The starting design was a nanobody directed at CheW, a bacterial chemotaxis coupling protein, here from Eubacteriales.

Target sequence: MAAEVSKQYIIIYLNNIPHAIEIKYIESIIVMQNITRIPKAQSYFKGVINLRGDVVPVMSLRLRLKMDECDYTNSTRIIILKLEEHGAPVGVIVDAVKEVISLDDSDIEKLSYDETEEKASNSLGIGKYKDELISILNVPSIIGGEKKND

Starting nanobody: QVQLQESGGGLVQPGGSLRLSCAASGRLDPIYNLGWFRQAPGKGREFVASIFLLNDRTDYTDSVKGRFTISRDNAKNTMYLQMNNLKPEDTATYYCARFLPTADLPRGVDADHWGQGTQVTVSS

In silico complex, binder last:
């Protein structure tokens, strides 16, 4: 029997819609706090926080995915992401964090066509878990920044 | 529900070692940190060390770095604090907690269980 390839994800919510972030990118999860605004930033870029002496940029994941913003609640979290062990951290604001799940390749349906380049670049596919469909986020695309032509 | 029970405190000479234990009952959601806080007489509780349950990343207040080590044993659902090279200023009641941190410091935000604590006394 061949070994099954499985990855772990954390389920987050945006507008009550579940999304998955692969846990390998997650450095920490912190409570919402005041964010220092930076003038002339893009709309999804909320500013910076001081993470134990490091200046860390923070974005609204809702706005990054072209959803409407909402008021923060007691469930709002900032997820600190890194693309690699020595990479610069980036914070993303999510409505809530739920649980860790495991998905293998058979649980994930890749997008079979491009609807738009922006949407396809922000999602790796759709995972199925306990009869729910969950968008698998393309973390490198999301936190790697927008193209210069934006 | 999560309940936390500390043990392992005691009296020790400067330079000595102690190992504190925090046994957890119930389910520990991976979004939380487990950590140690301490309170010296006449002072507020201060953060000592934490471990993030999702990825086992650890954090320490500066005064204990290199001397204290936090770890956990998932099979026993238990967190440990190994304290080496103890100093008189480490004298305090030590508390175990489950909590969510802030960006500036791992603080006891949303801590939902504090045991009675265990006394550590470092005396010459």
């Amino acid at each position: 029997m061949a070994a099954e390839v499985s990855k772990q994800y954390i389920i987050i919510y945006l507008n009550n819609i579940p999304h998955a972030i692969e846990i390998k990118y997650i450095e920490s999860i912190i409570v919402m706090q005041n964010i220092t605004r930076i003038p002339k930033a893009q709309s999804y870029f909320k500013g910076v926080i001081n993470l134990r002496g490091d200046v860390v940029p923070v974005m609204s994941l809702r706005l990054r995915l072209k959803m409407d913003e909402c008021d923060y609640t007691n469930s709002t979290r900032i997820i600190i992401l890194k693309l690699e062990e020595h990479g610069a951290p980036v914070g993303v604001i999510v409505d809530a964090v739920k649980e860790v799940i495991s998905l293998d390749d058979s649980d994930i349906e890749k997008l079979s066509y491009d609807e738009t380049e922006e949407k396809a670049s922000n999602s790796l596919g759709i995972g199925k878990y306990k009869d729910e469909l969950i968008s698998i986020l393309n973390v490198p695309s999301i936190i790697g920044g927008e193209k210069k032509n934006d | 529900q999560v309940q936390l029970q500390e043990s392992g405190g005691g009296l020790v000479q400067p330079g000595g070692s102690l190992r504190l234990s925090c046994a957890a009952s119930g389910r520990l959601d991976p979004i939380y940190n487990l950590g140690w806080f301490r309170q010296a007489p006449g002072k507020g509780r201060e953060f000592v060390a934490s471990i993030f349950l999702l990825n086992d990343r650890t954090d320490y207040t500066d005064s204990v770095k290199g001397r204290f080590t936090i770890s956990r044993d998932n099979a026993k659902n238990t967190m440990y604090l190994q304290m080496n090279n103890l100093k008189p200023e480490d004298t305090a009641t030590y508390y175990c907690a489950r909590f969510l941190p802030t960006a500036d410091l791992p603080r006891g935000v949303d801590a939902d269980h504090w045991g009675q604590g265990t006394q550590v006394t470092v005396s010459s």

All structures and binding outcomes here came from computation, and none was measured. Residues are numbered sequentially along each chain, without an antibody numbering scheme.

The nanobody lay across a site made mostly of strands. In CDR1, Pro30 touched target Val100, and Ile31 met target Ile29 and Val97. In CDR2, Phe52 covered target Glu27, Ser28 and Ile29, Leu54 rested against target Ile23 and Ile26, and Asn55 hydrogen-bonded to the backbone of target Ile26 and Glu27. Arg57 and Asp59 formed salt bridges with target Glu85 and Arg52, respectively. CDR3 ran past target Ile30, Val31, Gln33 and Leu51, with backbone-to-backbone hydrogen bonds from Pro101 to target Val31 and from Ala103 to target Arg52.

Each design was compared with the baseline, meaning the best design up to that point. Substitutions are always in the nanobody.

## Design 1: CDR2 and CDR3

Phe52→Pro, Leu100→Val, Pro101→Thr and Pro106→Val together scored far below the starting design. No reliable pose emerged, so the new contacts were unknown. The original residues had covered target Glu27 through Val31, along with target Arg52. Moving prolines into and out of loops changes the backbone shapes available, which may have disturbed the fit, but no single substitution could be blamed.

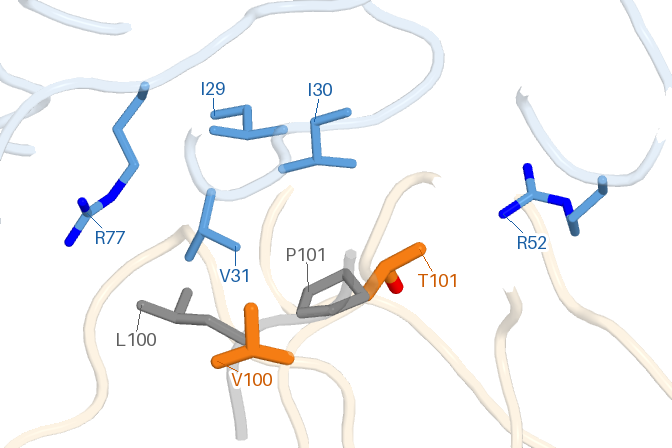
Pro101→Thr and Leu100→Val near target Ile30, Val31 and Arg77, with old side chains in gray, new ones in orange and target residues in blue. These views use one predicted model apiece and draw its polar contacts as dashes; some don't hold up in repeat predictions, and the text doesn't count them.

## Design 2: position 108

Gly108→Pro was predicted to boost binding. Neither residue made steady contact with CheW, but Pro101, earlier in CDR3, gained a contact with target Ile29. Proline restricts the backbone far more than glycine does, so it may have held the loop nearer its bound shape. This design became the baseline.

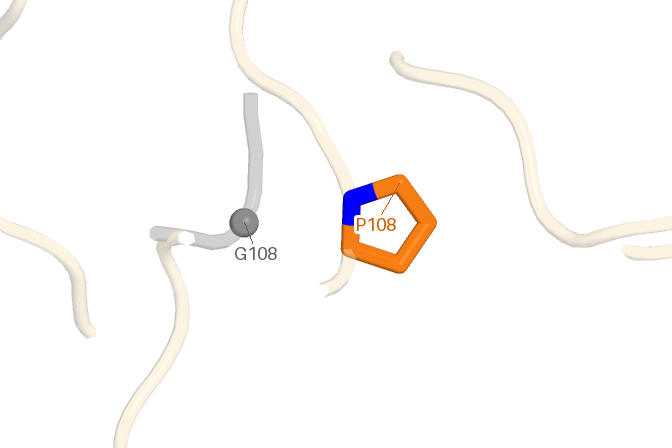
Gly108→Pro, with the old binder laid onto the new pose and no target residue close enough to draw.

## Design 3: CDR2 and position 103

With Leu54→Thr, Arg57→Gly, Asp59→Glu and Ala103→Gln, predicted affinity was much lower. The complex could not be modelled with confidence. In the baseline, Leu54 lay against target Ile23, Ile26 and Ile29, a hydrophobic patch probably less suited to polar threonine. The set also removed the arginine beside target Glu27, lengthened the acid paired with target Arg52 and added bulk next to target Leu51. Any of these could have contributed.

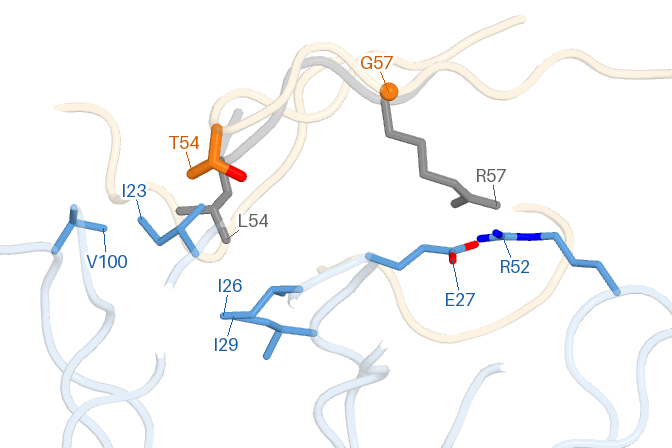
Leu54→Thr and Arg57→Gly, laid onto the earlier design's pose, near target Ile23, Ile26, Glu27 and Ile29.

## Design 4: positions 52 and 101 to 103

The design carrying Phe52→Gly, Pro101→Trp, Thr102→Glu and Ala103→Ile was expected to be a much weaker binder. Its placement on CheW was uncertain. Glycine removed the side chain that had covered target Ser28 and Ile29. The other substitutions enlarged a stretch of CDR3 whose backbone bonded directly to target Val31 and Arg52, a close approach that plausibly left little room.

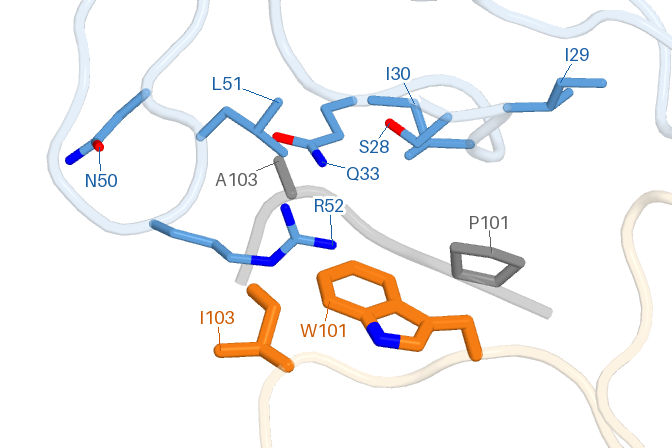
Pro101→Trp and Ala103→Ile near target Ile29, Ile30, Leu51 and Arg52.

## Design 5: position 103

Ala103→Tyr alone scored far below the baseline. Alanine had tucked its methyl group against target Leu51 while its backbone bonded to that of target Arg52. Tyrosine gave no dependable pose, suggesting that its ring could not fit where the chains came so close.

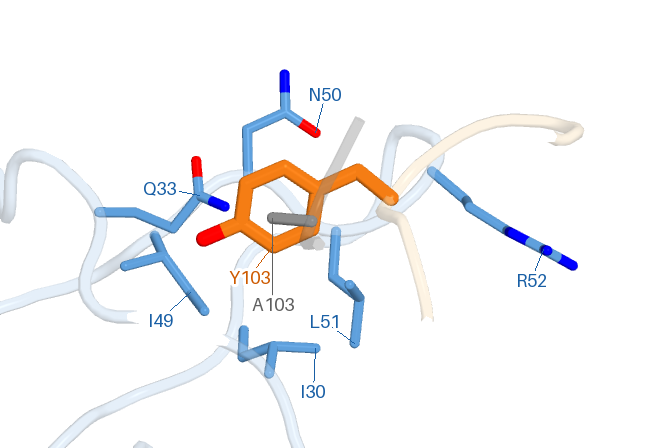
Ala103→Tyr near target Ile30, Gln33, Leu51 and Arg52.

## Design 6: position 57

Arg57→Ser was predicted to diminish binding sharply. Arginine had lain along target Glu27, which serine only grazed, and an added hydrogen bond between Ala103 and target Arg52 did not compensate. Both reach and positive charge probably mattered, since target Glu85, the arginine's salt-bridge partner in the starting model, was also nearby.

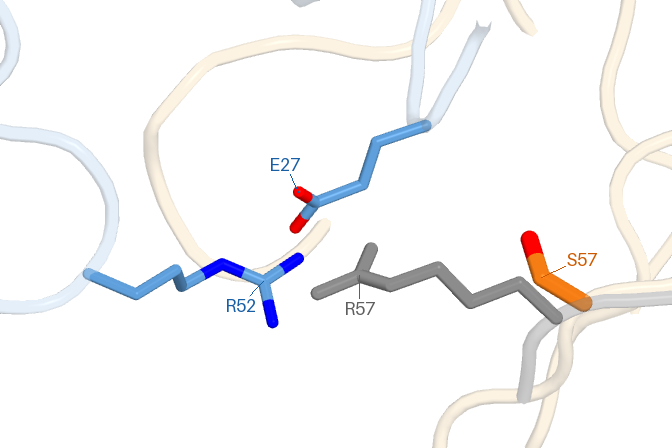
Arg57→Ser with target Glu27 and Arg52.

## Design 7: all three CDRs

Combining Ile31→Glu, Phe52→Leu, Leu54→Ile and Ala103→Gly gave a higher predicted affinity. Glu31 kept the contact with target Val97 and added a salt bridge to target Arg77. Ile54 retained leucine's hydrophobic partners and also reached target Ile10, while Pro30 gained contacts with target Ile10, Lys98 and Glu99.

Other contacts thinned. Leu52 still touched target Ser28, but both it and Pro101 lost target Ile29, and Gly103 only brushed target Ile30, Leu51 and Arg52. The new charge pair and wider hydrophobic coverage were plausible reasons for the gain, though neither was isolated. All four substitutions entered the baseline.

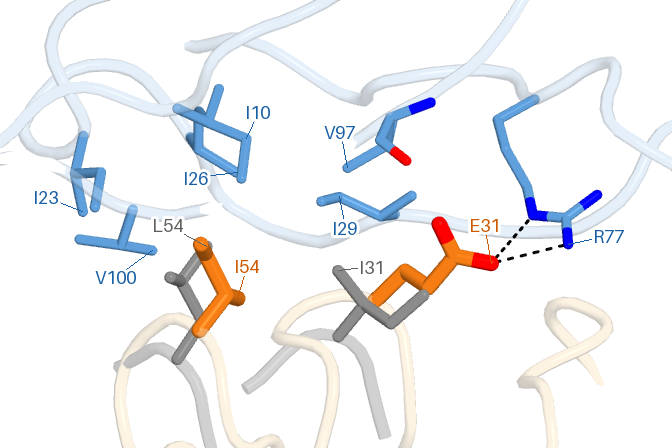
Leu54→Ile and Ile31→Glu near target Ile10, Ile23, Ile26, Arg77 and Val97.

## Design 8: positions 27, 55, 59 and 104

Arg27→Met, Asn55→Arg, Asp59→Glu and Asp104→Ser were together expected to make a far weaker binder. Arg55 touched target Ile26 and bonded to its backbone, but lacked asparagine's bond to target Glu27. Ser104 lost the hydrogen bond to target Arg52, and Met27 gave up a faint contact with target Lys98 and Glu99. Glu59 preserved the salt bridge to target Arg52, and Glu31 gained target Ile29. The lost hydrogen bonds were the most evident suspects.

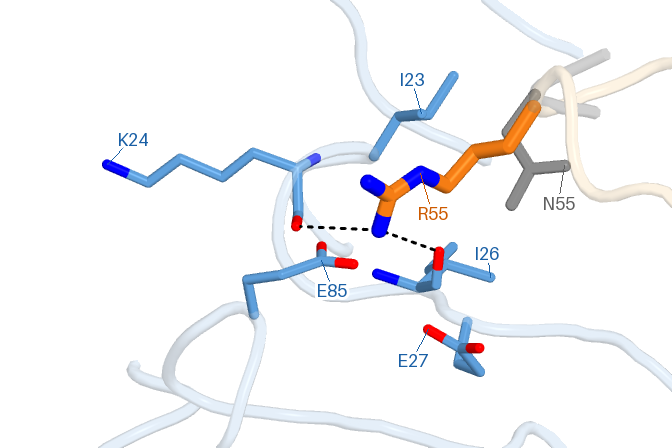
Asn55→Arg near target Ile23, Lys24, Ile26 and Glu27.

## Design 9: position 55

On its own, Asn55→Arg also scored far below the baseline. Arginine bonded to the backbone of target Lys24 and Ile26 instead of Ile26 and Glu27, and neighboring Ile54 lost target Ile29. The short amide of asparagine seemed to hold CDR2 at a spacing that the longer side chain could not reproduce. This substitution could have accounted for the previous design's decline by itself.

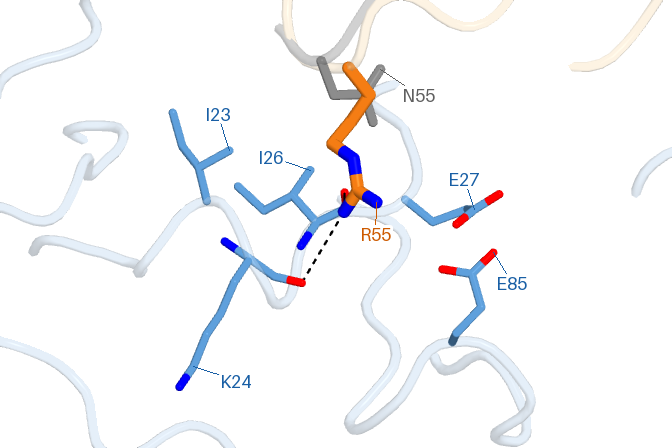
Asn55→Arg as a single substitution, with target Lys24, Ile26 and Glu27.

## Design 10: position 111

Ala111→Val left predicted affinity essentially unchanged. Neither side chain steadily touched CheW, and Pro101 lost its contact with target Ile30 at no apparent cost. The baseline kept alanine.

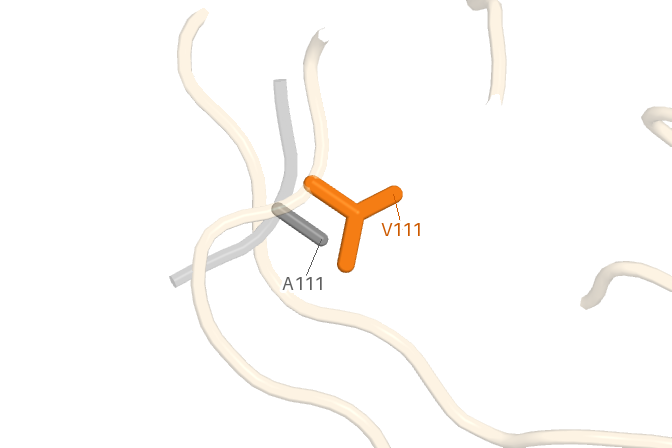
Ala111→Val, with no target residue close enough to draw.

## Design 11: position 33

Asn33→Ala scored above the baseline. This CDR1 position had no steady target contact before or after, but nearby Glu31 gained target Ile29 while Pro101 lost target Ile30. A smaller side chain may have let the loops settle differently, although the contacts did not clearly explain the gain. Ala33 was carried forward.

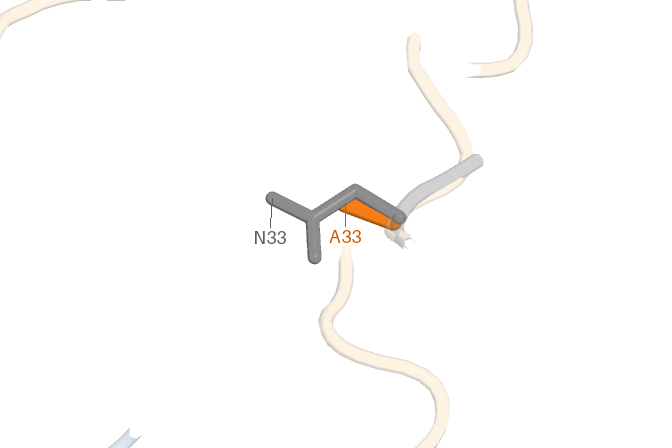
Asn33→Ala, with no target residue near enough to show.

## Design 12: position 105

With Leu105→Tyr, the design was expected to bind about as well as the baseline. Tyrosine kept leucine's contact with target Arg52 and added a hydrogen bond to it. Such a bond may do little more than replace one to water. Leucine was retained.

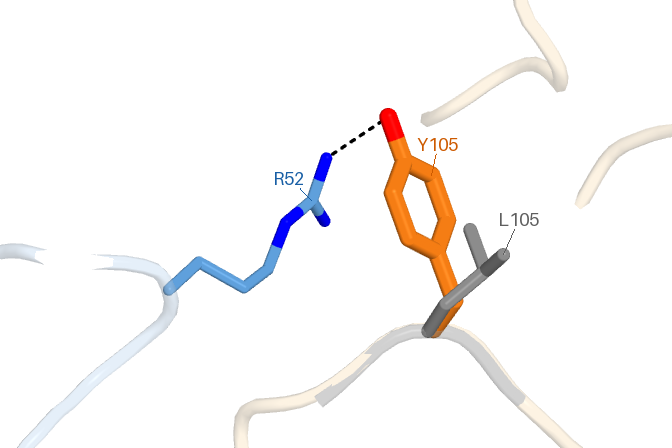
Leu105→Tyr beside target Arg52.

## Design 13: position 54

Ile54→Val scored level with the baseline. Valine still met target Ile23, Ile26 and Ile29 but fell short of target Ile10, and Glu31 lost target Ile29. Covering the center of the patch with a branched hydrophobic side chain appeared sufficient. The baseline kept isoleucine.

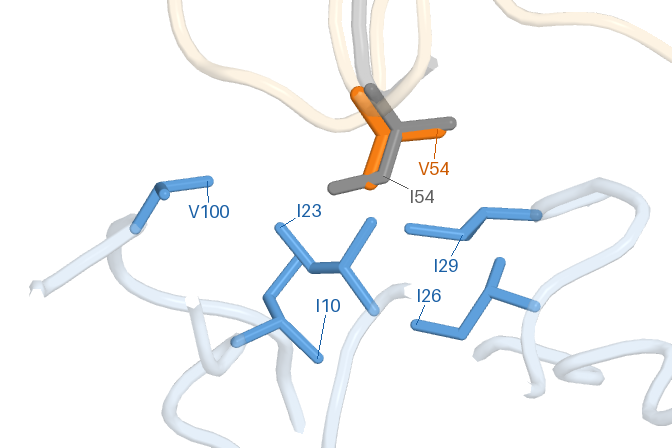
Ile54→Val near target Ile10, Ile23, Ile26 and Ile29.

## Design 14: position 102

Thr102→Ser had no appreciable effect on predicted binding. Serine lost the contact with target Val31 but kept the backbone hydrogen bond to target Gln33, suggesting that threonine's methyl group contributed little. The substitution was not adopted.

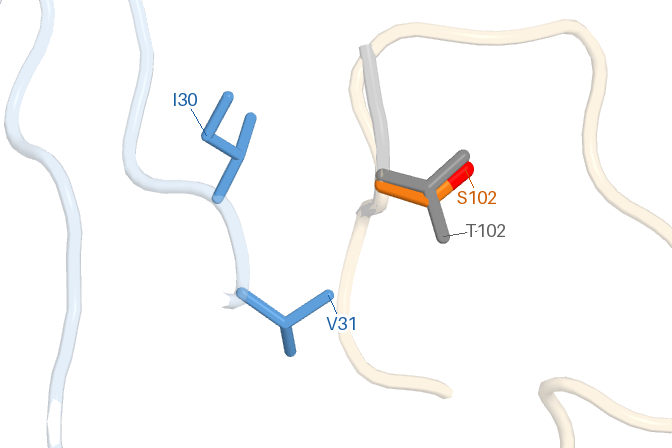
Thr102→Ser beside target Ile30 and Val31.

## Design 15: positions 31, 55, 100 and 103

Predicted affinity was far lower with Glu31→Gln, Asn55→Pro, Leu100→Phe and Gly103→Arg. No trustworthy pose was obtained. Glutamine lacked the charge that had paired with target Arg77, and proline lacked the amide that had bonded to the target backbone. Phenylalanine added bulk beside target Val31 and Arg77, while arginine put a long, positive side chain next to target Arg52. Their separate effects could not be distinguished.

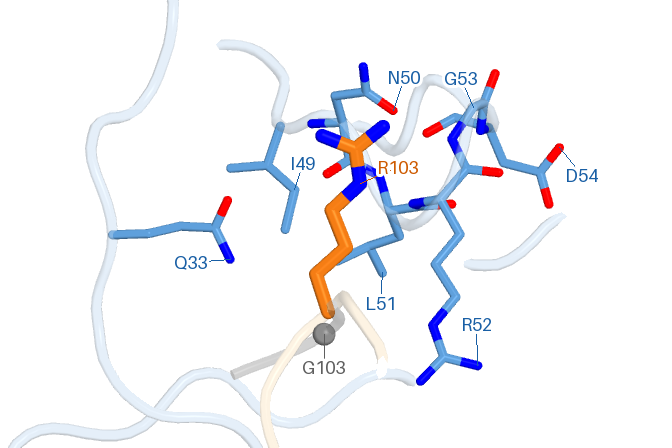
Gly103→Arg, laid onto the earlier design's pose, near target Gln33, Leu51 and Arg52.

## Design 16: positions 27, 54, 59 and 102

Arg27→Tyr, Ile54→Phe, Asp59→Phe and Thr102→Leu were predicted to diminish binding greatly. Phe59 touched target Arg52 but could not form the salt bridge, Leu102 kept target Val31 but lost the bond to target Gln33, and Tyr27 made no steady contact. Phe54 covered the hydrophobic patch plus target Ser28, and Gly103 gained a backbone-to-backbone bond with target Arg52.

Meanwhile, Pro30 lost target Ile10, and Glu31 lost target Ile29 and Val97. The larger ring at 54 may have displaced CDR1, but the missing polar interactions were an equally reasonable explanation.

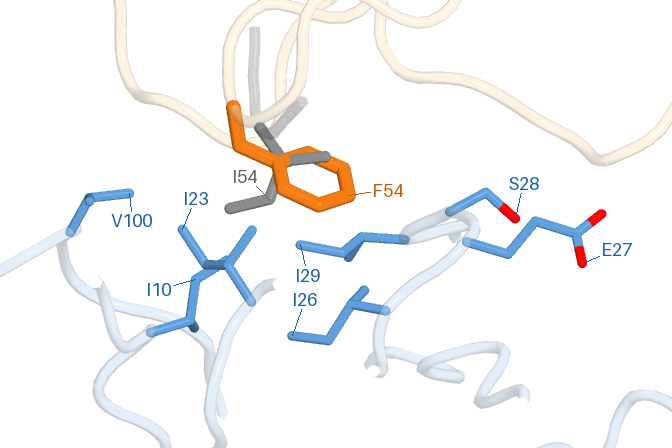
Ile54→Phe among target Ile10, Ile23, Ile26, Ser28 and Ile29.

## Design 17: position 55

Asn55→Asp was expected to be a much weaker binder. Aspartate lost the hydrogen bonds to the backbone of target Ile26 and Glu27, while Leu52 lost target Ser28 and Ile54 lost target Ile26. Although similar in size to asparagine, aspartate cannot donate a side-chain hydrogen bond, and it brought negative charge near target Glu27. Together with the arginine result, this suggested that the position needed both short reach and a donor.

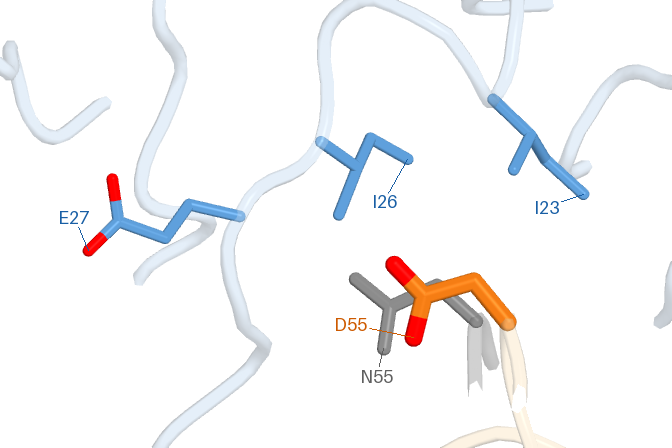
Asn55→Asp near target Ile23, Ile26 and Glu27.

## The best design and what the predictions favored

Design 11 was the best overall, with a confidently modelled interface and a predicted affinity far higher than at the start. It carried Ile31→Glu, Asn33→Ala, Phe52→Leu, Leu54→Ile, Ala103→Gly and Gly108→Pro.

Final nanobody: QVQLQESGGGLVQPGGSLRLSCAASGRLDPEYALGWFRQAPGKGREFVASILLINDRTDYTDSVKGRFTISRDNAKNTMYLQMNNLKPEDTATYYCARFLPTGDLPRPVDADHWGQGTQVTVSS

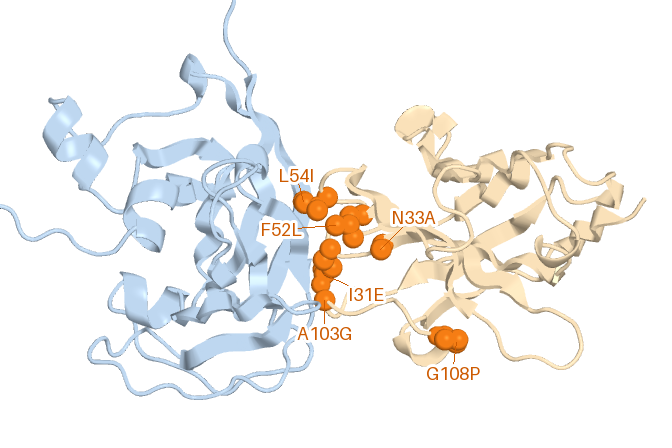
The whole final complex, with the target in pale blue, the binder in pale orange and side chains that differ from the start as orange spheres.

The predictions favored a binder anchored by CDR2. The clearest requirements were asparagine at 55, bonding to the backbone of target Ile26 and Glu27, and a long, positive side chain at 57, facing target Glu27 and Glu85. At 54, a branched hydrophobic residue such as isoleucine or valine suited target Ile23, Ile26 and Ile29. The best design also paired acids at 31 and 59 with target Arg77 and Arg52, though these positions were never tested alone.

In CDR3, the models favored close backbone contact with target Val31, Gln33 and Arg52, with proline retained at 101, threonine or serine at 102, and glycine or alanine at 103. Away from the contact surface, Pro108 and Ala33 each raised predicted affinity, possibly by shaping the loops. The changes to avoid were bulk at 103, arginine or aspartate at 55, and shortening Arg57 to a small neutral residue.